The surface this nanobody covers on the CRISPR-associated endoribonuclease Cas2 is a stretch of β-sheet rich in isoleucine, bordered by a helix and an acidic loop. The nanobody approaches it mainly with two of its binding loops, CDR2 and CDR3.

Target sequence: MYVILIYDMDSKRVGKMLKLCRQYLNWIQNSVFEGEISPSRLKKLSAKMKMIMNEDYDSIIIFKHRQKIEMNREVIGVERNPLDKFL

Starting nanobody: EVQLVESGGGLVKPGGSLRLSCAASGFTVSTYTMAWFRQAPGKEREFVSAIFRSGNTYYARSVKGRFTISRDNAKNSLYLQMNSLRAEDTAVYYCAAGKPGKIVESIDDFPYWGQGTLVTVSS

Structure prediction before any mutation:
């Protein structure tokens, strides 16, 4: 699946979160990551993010997009529907 | 009891502007993640914009540069300024809210929603 991950986090935790998310996704800009990820790897990432985040302050939003599979290819970004139009 | 009430929708010509409001009660808007979503007829509800507790904002690519999310803590309200409106912006617009500390992975993870306000962009 293709995801966009956004977080809002205290500066003292943002460095750890950045290092974590870069292991799974592509860093796009401040606190924004995106890329192809399997459901099992996303679950693993989410569990690790929960260990870093402060439940009273920090926020994380993950937008999930259906991945189209064509002609035995698992990762093809040729859709006419831009990523920013899906949740 | 948490309540969100949207207002400000209406009919507007292409290129026009509208300002949507979302009055919140039962919580303080500055302590929650606040968001706007929209749903066009026959389509799934889609993300428009969010403002986080820190004041940081994020926009869907289709509205970035045309729409501005903001909040007024004194009035406990969320706003969406919509400029350069297009026919494809026609939808029911919804205000949503959620506490920090939870990973939001779907629309269903937002616990609080308004009833919506209709925006129609037509010649």
């Amino acid at each position: 699946m293709y995801v966009i991950l956004i977080y809002d986090m205290d500066s003292k935790r943002v460095g750890k979160m950045l290092k974590l998310c870069r292991q799974y996704l592509n860093w796009i800009q401040n606190s924004v990551f995106e890329g192809e990820i399997s459901p099992s790897r996303l679950k693993k990432l989410s569990a690790k993010m929960k260990m870093i985040m402060n439940e009273d302050y920090d926020s994380i939003i993950i937008f999930k997009h259906r991945q189209k599979i064509e002609m035995n290819r698992e990762v093809i970004g040729v859709e006419r529907n831009p990523l920013d139009k899906f949740l | 009891e948490v309540q969100l009430v949207e207002s400000g929708g209406g009919l507007v010509k292409p290129g026009g502007s509208l300002r949507l409001s979302c009055a919140a009660s039962g919580f303080t808007v500055s302590t929650y993640t606040m968001a706007w979503f929209r749903q066009a007829p026959g389509k799934e509800r889609e993300f428009v914009s969010a403002i986080f507790r820190s004041g940081n904002t994020y926009y869907a690519r289709s509205v970035k540069g045309r729409f501005t999310i903001s909040r007024d803590n004194a009035k406990n309200s969320l706003y969406l300024q919509m400029n350069s409106l297009r026919a494809e912006d026609t939808a029911v617009y919804y205000c949503a809210a959620g506490k920090p500390g939870k990973i939001v992975e779907s629309i269903d993870d937002f616990p609080y929603w308004g009833q919506g306000t209709l925006v129609t962009v037509s010649s």

Nothing here has been measured: the structures and all effects on binding are computed. Residues are numbered sequentially along each chain, not by an antibody scheme. Every mutation is in the nanobody, and each variant is built on and compared with the current lead, the best design so far.

## S54H and I103T

Ser54 hydrogen-bonds to target Asp8, and Ile103 nestles among target Ser46, Met49, Lys50, Ile60 and Ile62. What happens with S54H and I103T?

The pair is predicted to diminish binding, and the variant cannot be placed reliably on Cas2. Histidine may disrupt the hydrogen bond, or threonine may be too small and polar for the groove.

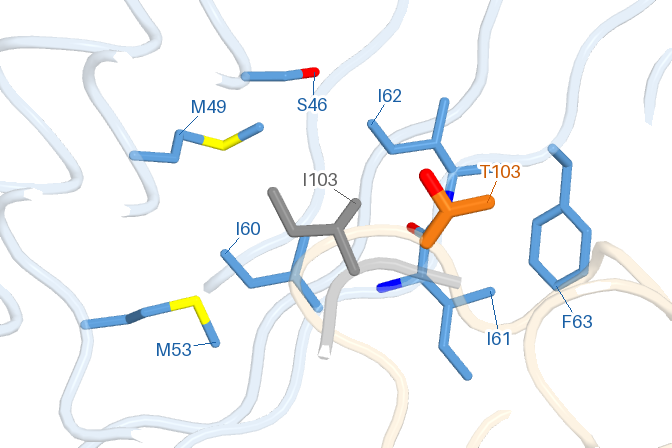
I103T overlaid on the lead's pose near target Met49, Ile60 and Ile62, with the old side chain gray, the new one orange and target residues blue. Dashes in these pictures mark polar contacts in a single prediction; only those that persist from model to model count as bonds in the text.

## Y58D and I107A

Tyr58 lies against target Ile6, Val32 and Phe63, while Ile107 has no consistent contact. How do Y58D and I107A fare?

They are computed to be unfavorable, leaving no trustworthy pose. Burying a charged aspartate in a nonpolar patch is one plausible cost.

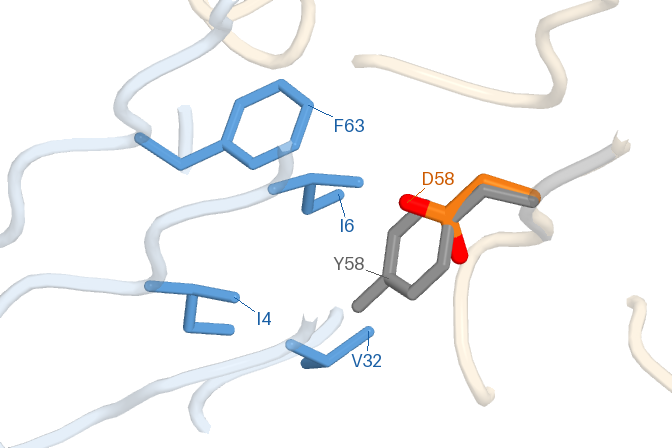
Y58D overlaid on the lead's pose near target Ile6, Val32 and Phe63.

## F52R and P100Q

Phe52 covers target Ile6, Asp8, Ser59 and Ile61, and Pro100 rests on target Tyr57. What do F52R and P100Q do?

The combination is predicted to be harmful, and its placement is uncertain. Arginine could pair with an aspartate, but probably replaces the ring poorly against the isoleucines. Losing proline may also loosen CDR3.

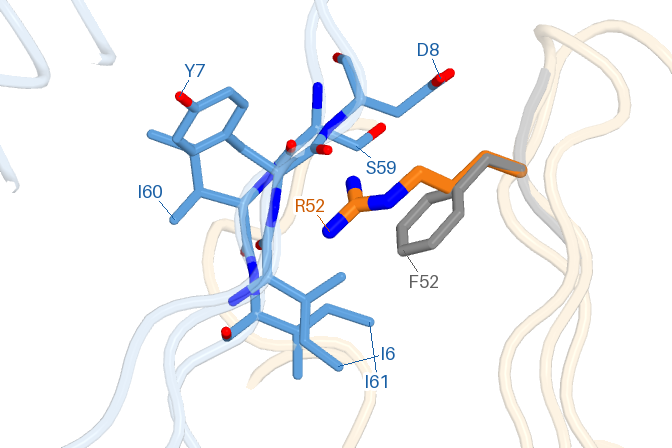
F52R overlaid on the lead's pose near target Ile6, Asp8 and Ile61.

## K102T

Lys102 only grazes target Met53 and Ile60. Does K102T matter?

It is predicted to be deleterious, with no dependable pose. Such light contacts do not explain the result.

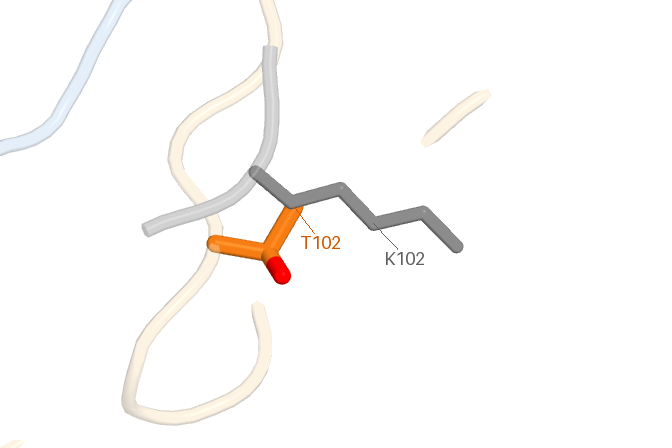
K102T overlaid on the lead's pose, with no target residue close enough to draw.

## G101L and I103W

Gly101 makes backbone hydrogen bonds with target Glu55 and Asp58, and Ile103 occupies the groove between helix and strand. What about G101L with I103W?

This variant is computed to be unfavorable and has no clear binding mode. Either larger side chain could crowd the spot where CDR3 meets Cas2.

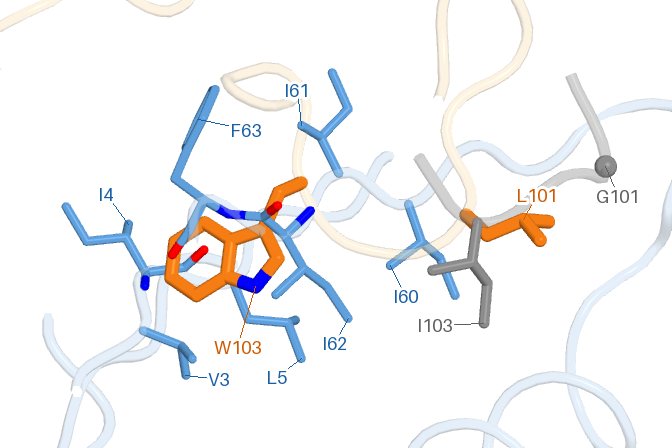
G101L and I103W overlaid on the lead's pose near target Ile60 through Phe63.

## T28P

Thr28, in CDR1, makes no lasting contact with Cas2. What does T28P change?

The mutation is predicted to be neutral and is not kept. Proline makes no lasting contact either, which probably explains the indifference.

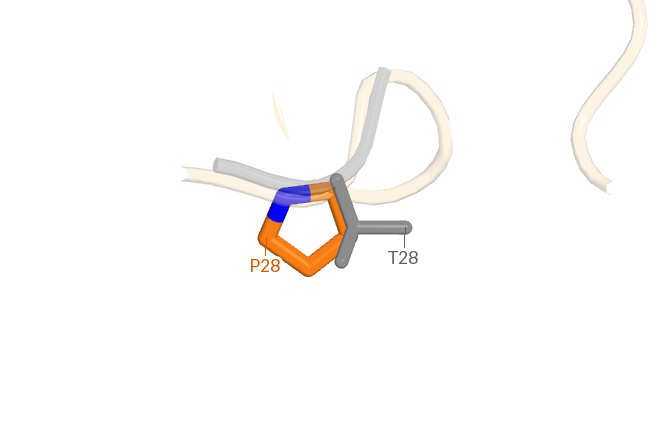
T28P, with no target residue close enough to draw.

## Y58R and G101A

How does the design respond when Y58R replaces the ring on the nonpolar patch and G101A adds a methyl beside the acidic loop?

Together they are predicted to diminish binding, and no reliable pose emerges. A buried charge or a crowded turn could be responsible.

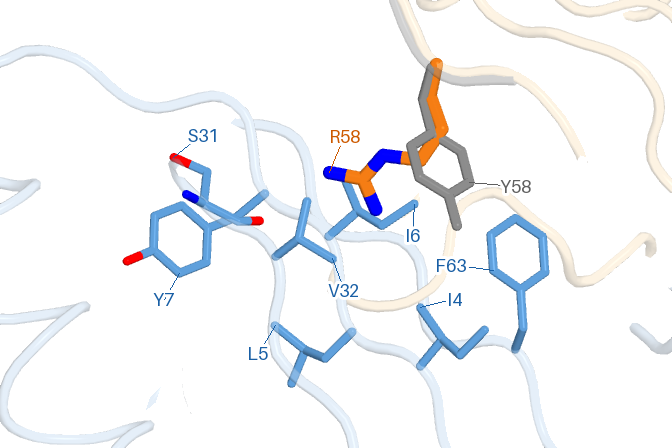
Y58R overlaid on the lead's pose near target Ile6, Ser31, Val32 and Phe63.

## Y58V and V104L

Val104 pairs its backbone with target Ile60 and Ile62 and leans on target Ile61. What if V104L accompanies Y58V at the nonpolar patch?

The pair is predicted to be harmless, but brings no gain and is not kept. In a shifted pose, Leu104 preserves those contacts, while Val58 just brushes target Ile6 and Val75. The ring seems dispensable in this nonpolar combination.

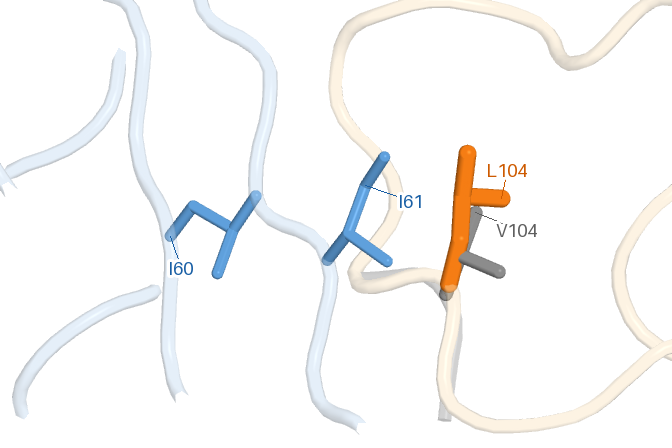
V104L beside target Ile60 and Ile61, with the old nanobody overlaid on the new pose.

## Y58R and V104P

With Tyr58 still on its patch and Val104 paired to the target strand, what follows from Y58R and V104P?

The variant is predicted to be deleterious and cannot be positioned with confidence. Proline lacks the amide hydrogen used in strand pairing, though arginine may share the blame.

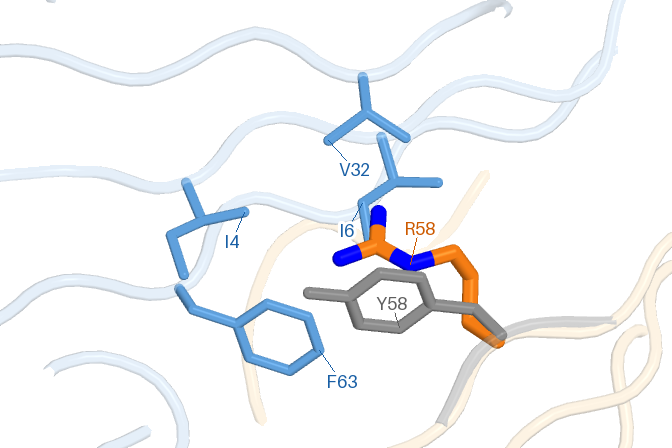
Y58R overlaid on the lead's pose near target Ile4, Ile6, Val32 and Phe63.

## T33L

Thr33, in CDR1, hydrogen-bonds to target Ser59. How does T33L fare?

It is predicted to boost binding, and this variant becomes the current lead. Leu33 now presses against target Ile61. The pose shifts, bringing Tyr58 onto target Ile76 and Pro100 onto target Asp56. Leucine's particular fit apparently outweighs the lost hydrogen bond, which water may replace.

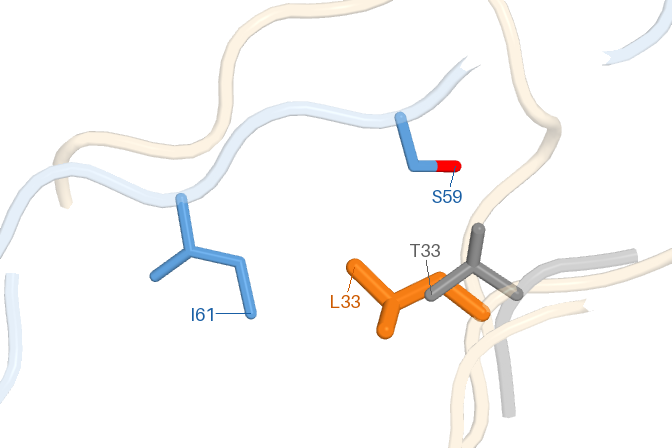
T33L beside target Ser59 and Ile61.

## L33V and G98A

Leu33 sits on target Ile61, while Gly98 in CDR3 has no regular partner on Cas2. What do L33V and G98A bring?

They are computed to be unfavorable. The pose moves, Val33 only skims target Ser59 and Ile61, and Ala98 gains no stable contact. Valine is probably too short, although its effect is not isolated.

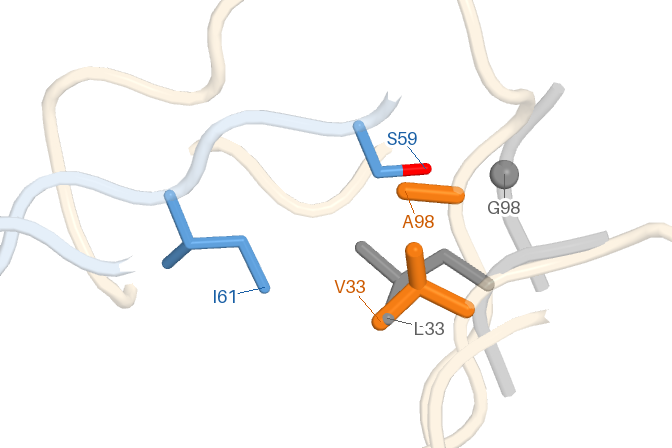
L33V and G98A with target Ser59 and Ile61.

## L33F and Y59F

Tyr59 lightly touches target Ile76, Gly77 and Glu79. What if Y59F removes its hydroxyl while L33F puts a ring over target Ile61?

This pairing is predicted to be harmful. Phe33 still meets target Ile61, but the pose shifts and Phe59 disengages. Tyr58 also loses target Ile76, and Ile103 loses target Met49. The bulkier residue at 33 may be tilting the nanobody.

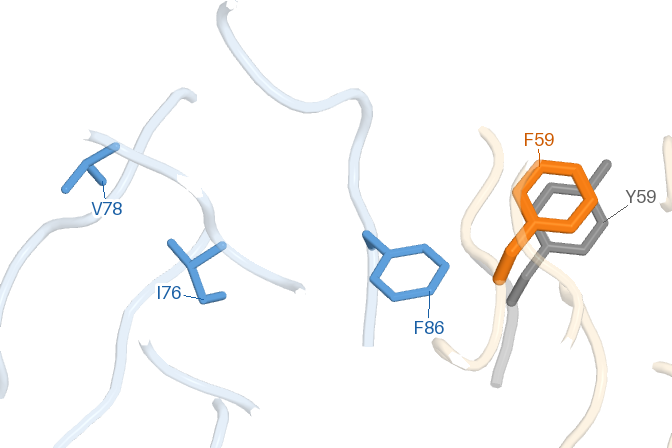
Y59F with target Ile76, Val78 and Phe86.

## V104S

Val104 bonds to the target strand through its backbone and touches target Ile61 with its side chain. What does V104S do alone?

The swap is predicted to diminish binding. The backbone bonds survive, but the packing on target Ile61 goes. That loss seems to outweigh a new backbone bond from Lys102 to target Ile60 and a new contact between Ile103 and target Met53.

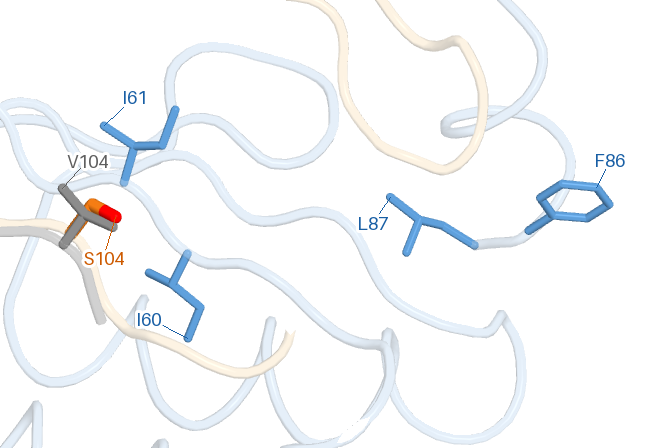
V104S with target Ile60, Ile61, Phe86 and Leu87.

## E105L

Glu105 lies along target Ile62 and Lys64, forming a salt bridge with the lysine. How does E105L compare?

Leucine is computed to be unfavorable. It retains only target Ile62, and Ile103 slips off target Met49. The missing charge pair is the likeliest cause.

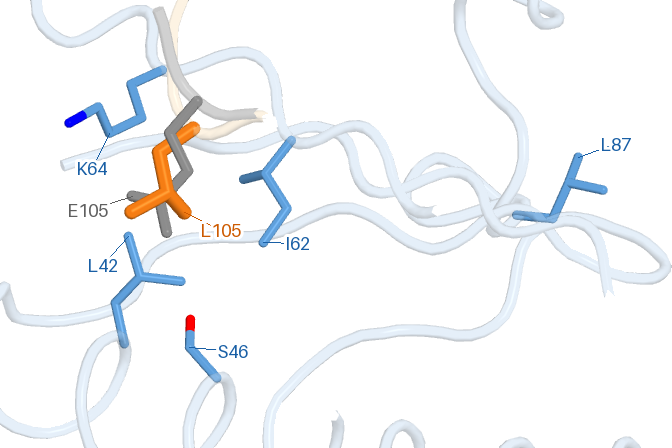
E105L with target Leu42, Ser46, Ile62 and Lys64.

## Y32G and G98A

Neither Tyr32 in CDR1 nor Gly98 consistently touches Cas2. What comes of Y32G and G98A?

The pair is predicted to be beneficial, and both join the current lead. The new residues make no steady contact themselves, but the nanobody's Phe110 now reaches target Ile61. The loops may settle differently, though neither mutation can be credited alone.

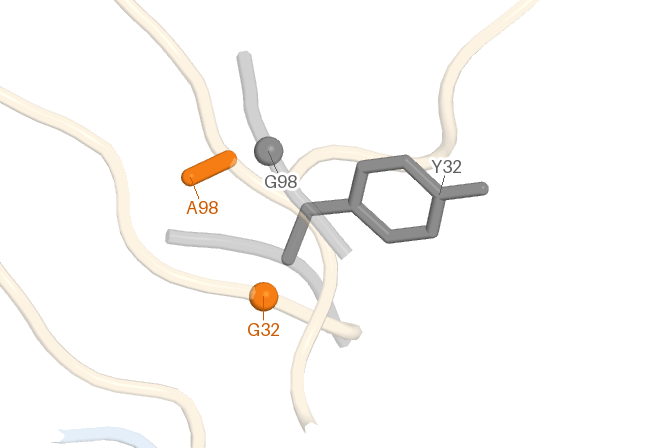
Y32G and G98A, with no target residue close enough to draw.

## F110W and P111S

Phe110 rests on target Ile61, while its CDR3 neighbor Pro111 has no regular contact. What is the effect of F110W and P111S?

They are predicted to be helpful and are carried forward. Neither new residue steadily touches Cas2, but Leu33 adds packing against target Ser59. The contacts explain little, and the benefit may come through loop shape.

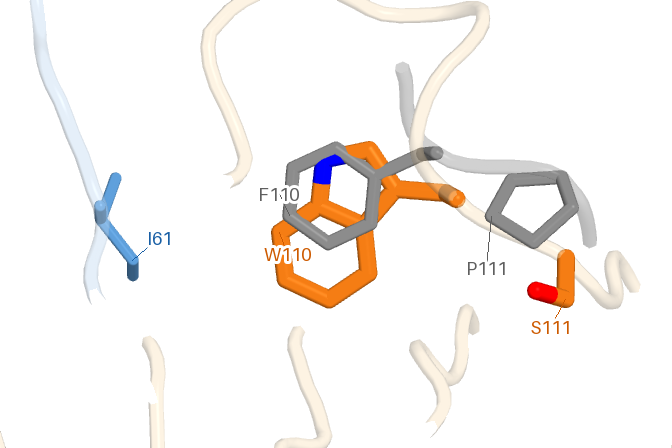
F110W and P111S with target Ile61.

## F52M and R53Q

Phe52 still spans target Ile6, Asp8, Ser59 and Ile61, and Arg53 lies against target Tyr57. Where do F52M and R53Q lead?

They are predicted to diminish binding sharply. Met52 contacts target Ile6, Tyr7, Asp8 and Ile61 but not Ser59, and Gln53 merely grazes target Asp8 and Tyr57. A flexible chain may substitute poorly for the flat ring, and weaker packing at 53 could add to the cost.

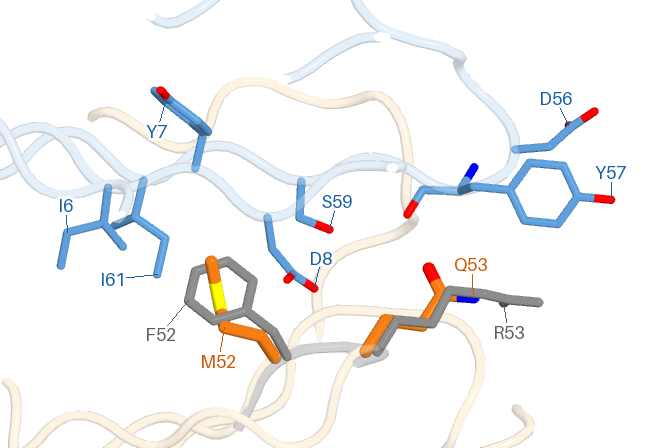
F52M and R53Q with target Ile6, Asp8, Tyr57, Ser59 and Ile61.

## L33T and W110F

Leu33 covers target Ser59 and Ile61, while Trp110 has no stable contact. What if L33T and W110F restore the original residues?

The reversal is computed to be strongly unfavorable. Thr33 regains its hydrogen bond to target Ser59, and Phe110 hardly reaches target Ile61. Losing leucine's packing probably matters, given the result for T33L alone, but W110F may contribute.

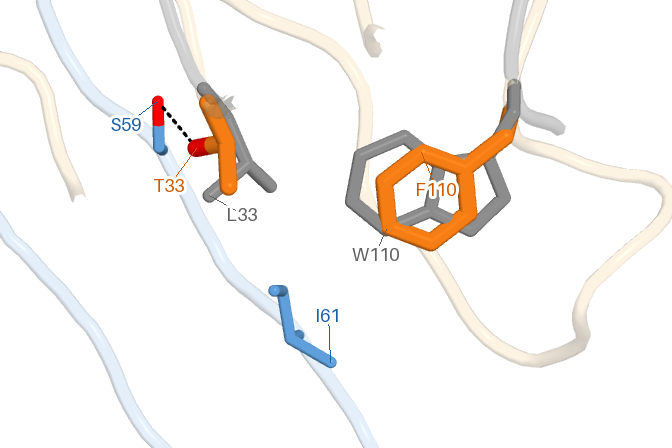
L33T and W110F with target Ser59 and Ile61.

## What Cas2 asks of a binder

The best design carries Y32G, T33L, G98A, F110W and P111S. Together these are predicted to boost binding greatly over the start, with moderate confidence in the modelled interface.

Final sequence: EVQLVESGGGLVKPGGSLRLSCAASGFTVSTGLMAWFRQAPGKEREFVSAIFRSGNTYYARSVKGRFTISRDNAKNSLYLQMNSLRAEDTAVYYCAAAKPGKIVESIDDWSYWGQGTLVTVSS

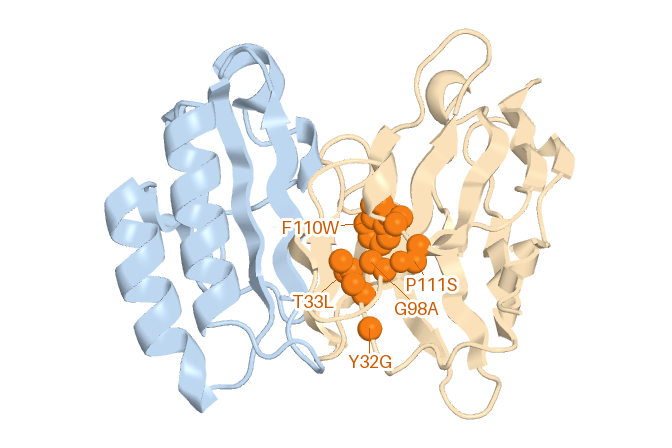
The final complex, with Cas2 pale blue, the nanobody pale orange and side chains that differ from the start as orange spheres.

The predictions favor a CDR3 that pairs backbone to backbone with Cas2, through Gly101 at the acidic loop and Val104 along target Ile60 and Ile62. Ile103 fills the adjoining nonpolar groove, and Glu105 supplies a negative charge for target Lys64. Position 104 appears to prefer valine or leucine to serine, although its packing on target Ile61 is not evident in the final model.

On the sheet's face, they favor leucine at 33 and aromatic Phe52 around target Ile61, with an uncharged, hydrophobic residue at 58. At the rim, Arg53 rests on target Tyr57 and Ser54 hydrogen-bonds to target Asp8. The paired changes at 32 and 98, and at 110 and 111, seem to help indirectly.

The clearest mutations to avoid are K102T, V104S and E105L, each predicted to be harmful alone. Charge at 58, replacements for Phe52, Gly101 or Ile103, proline at 104, and valine or phenylalanine at 33 also look unfavorable, though that evidence comes only from paired mutations.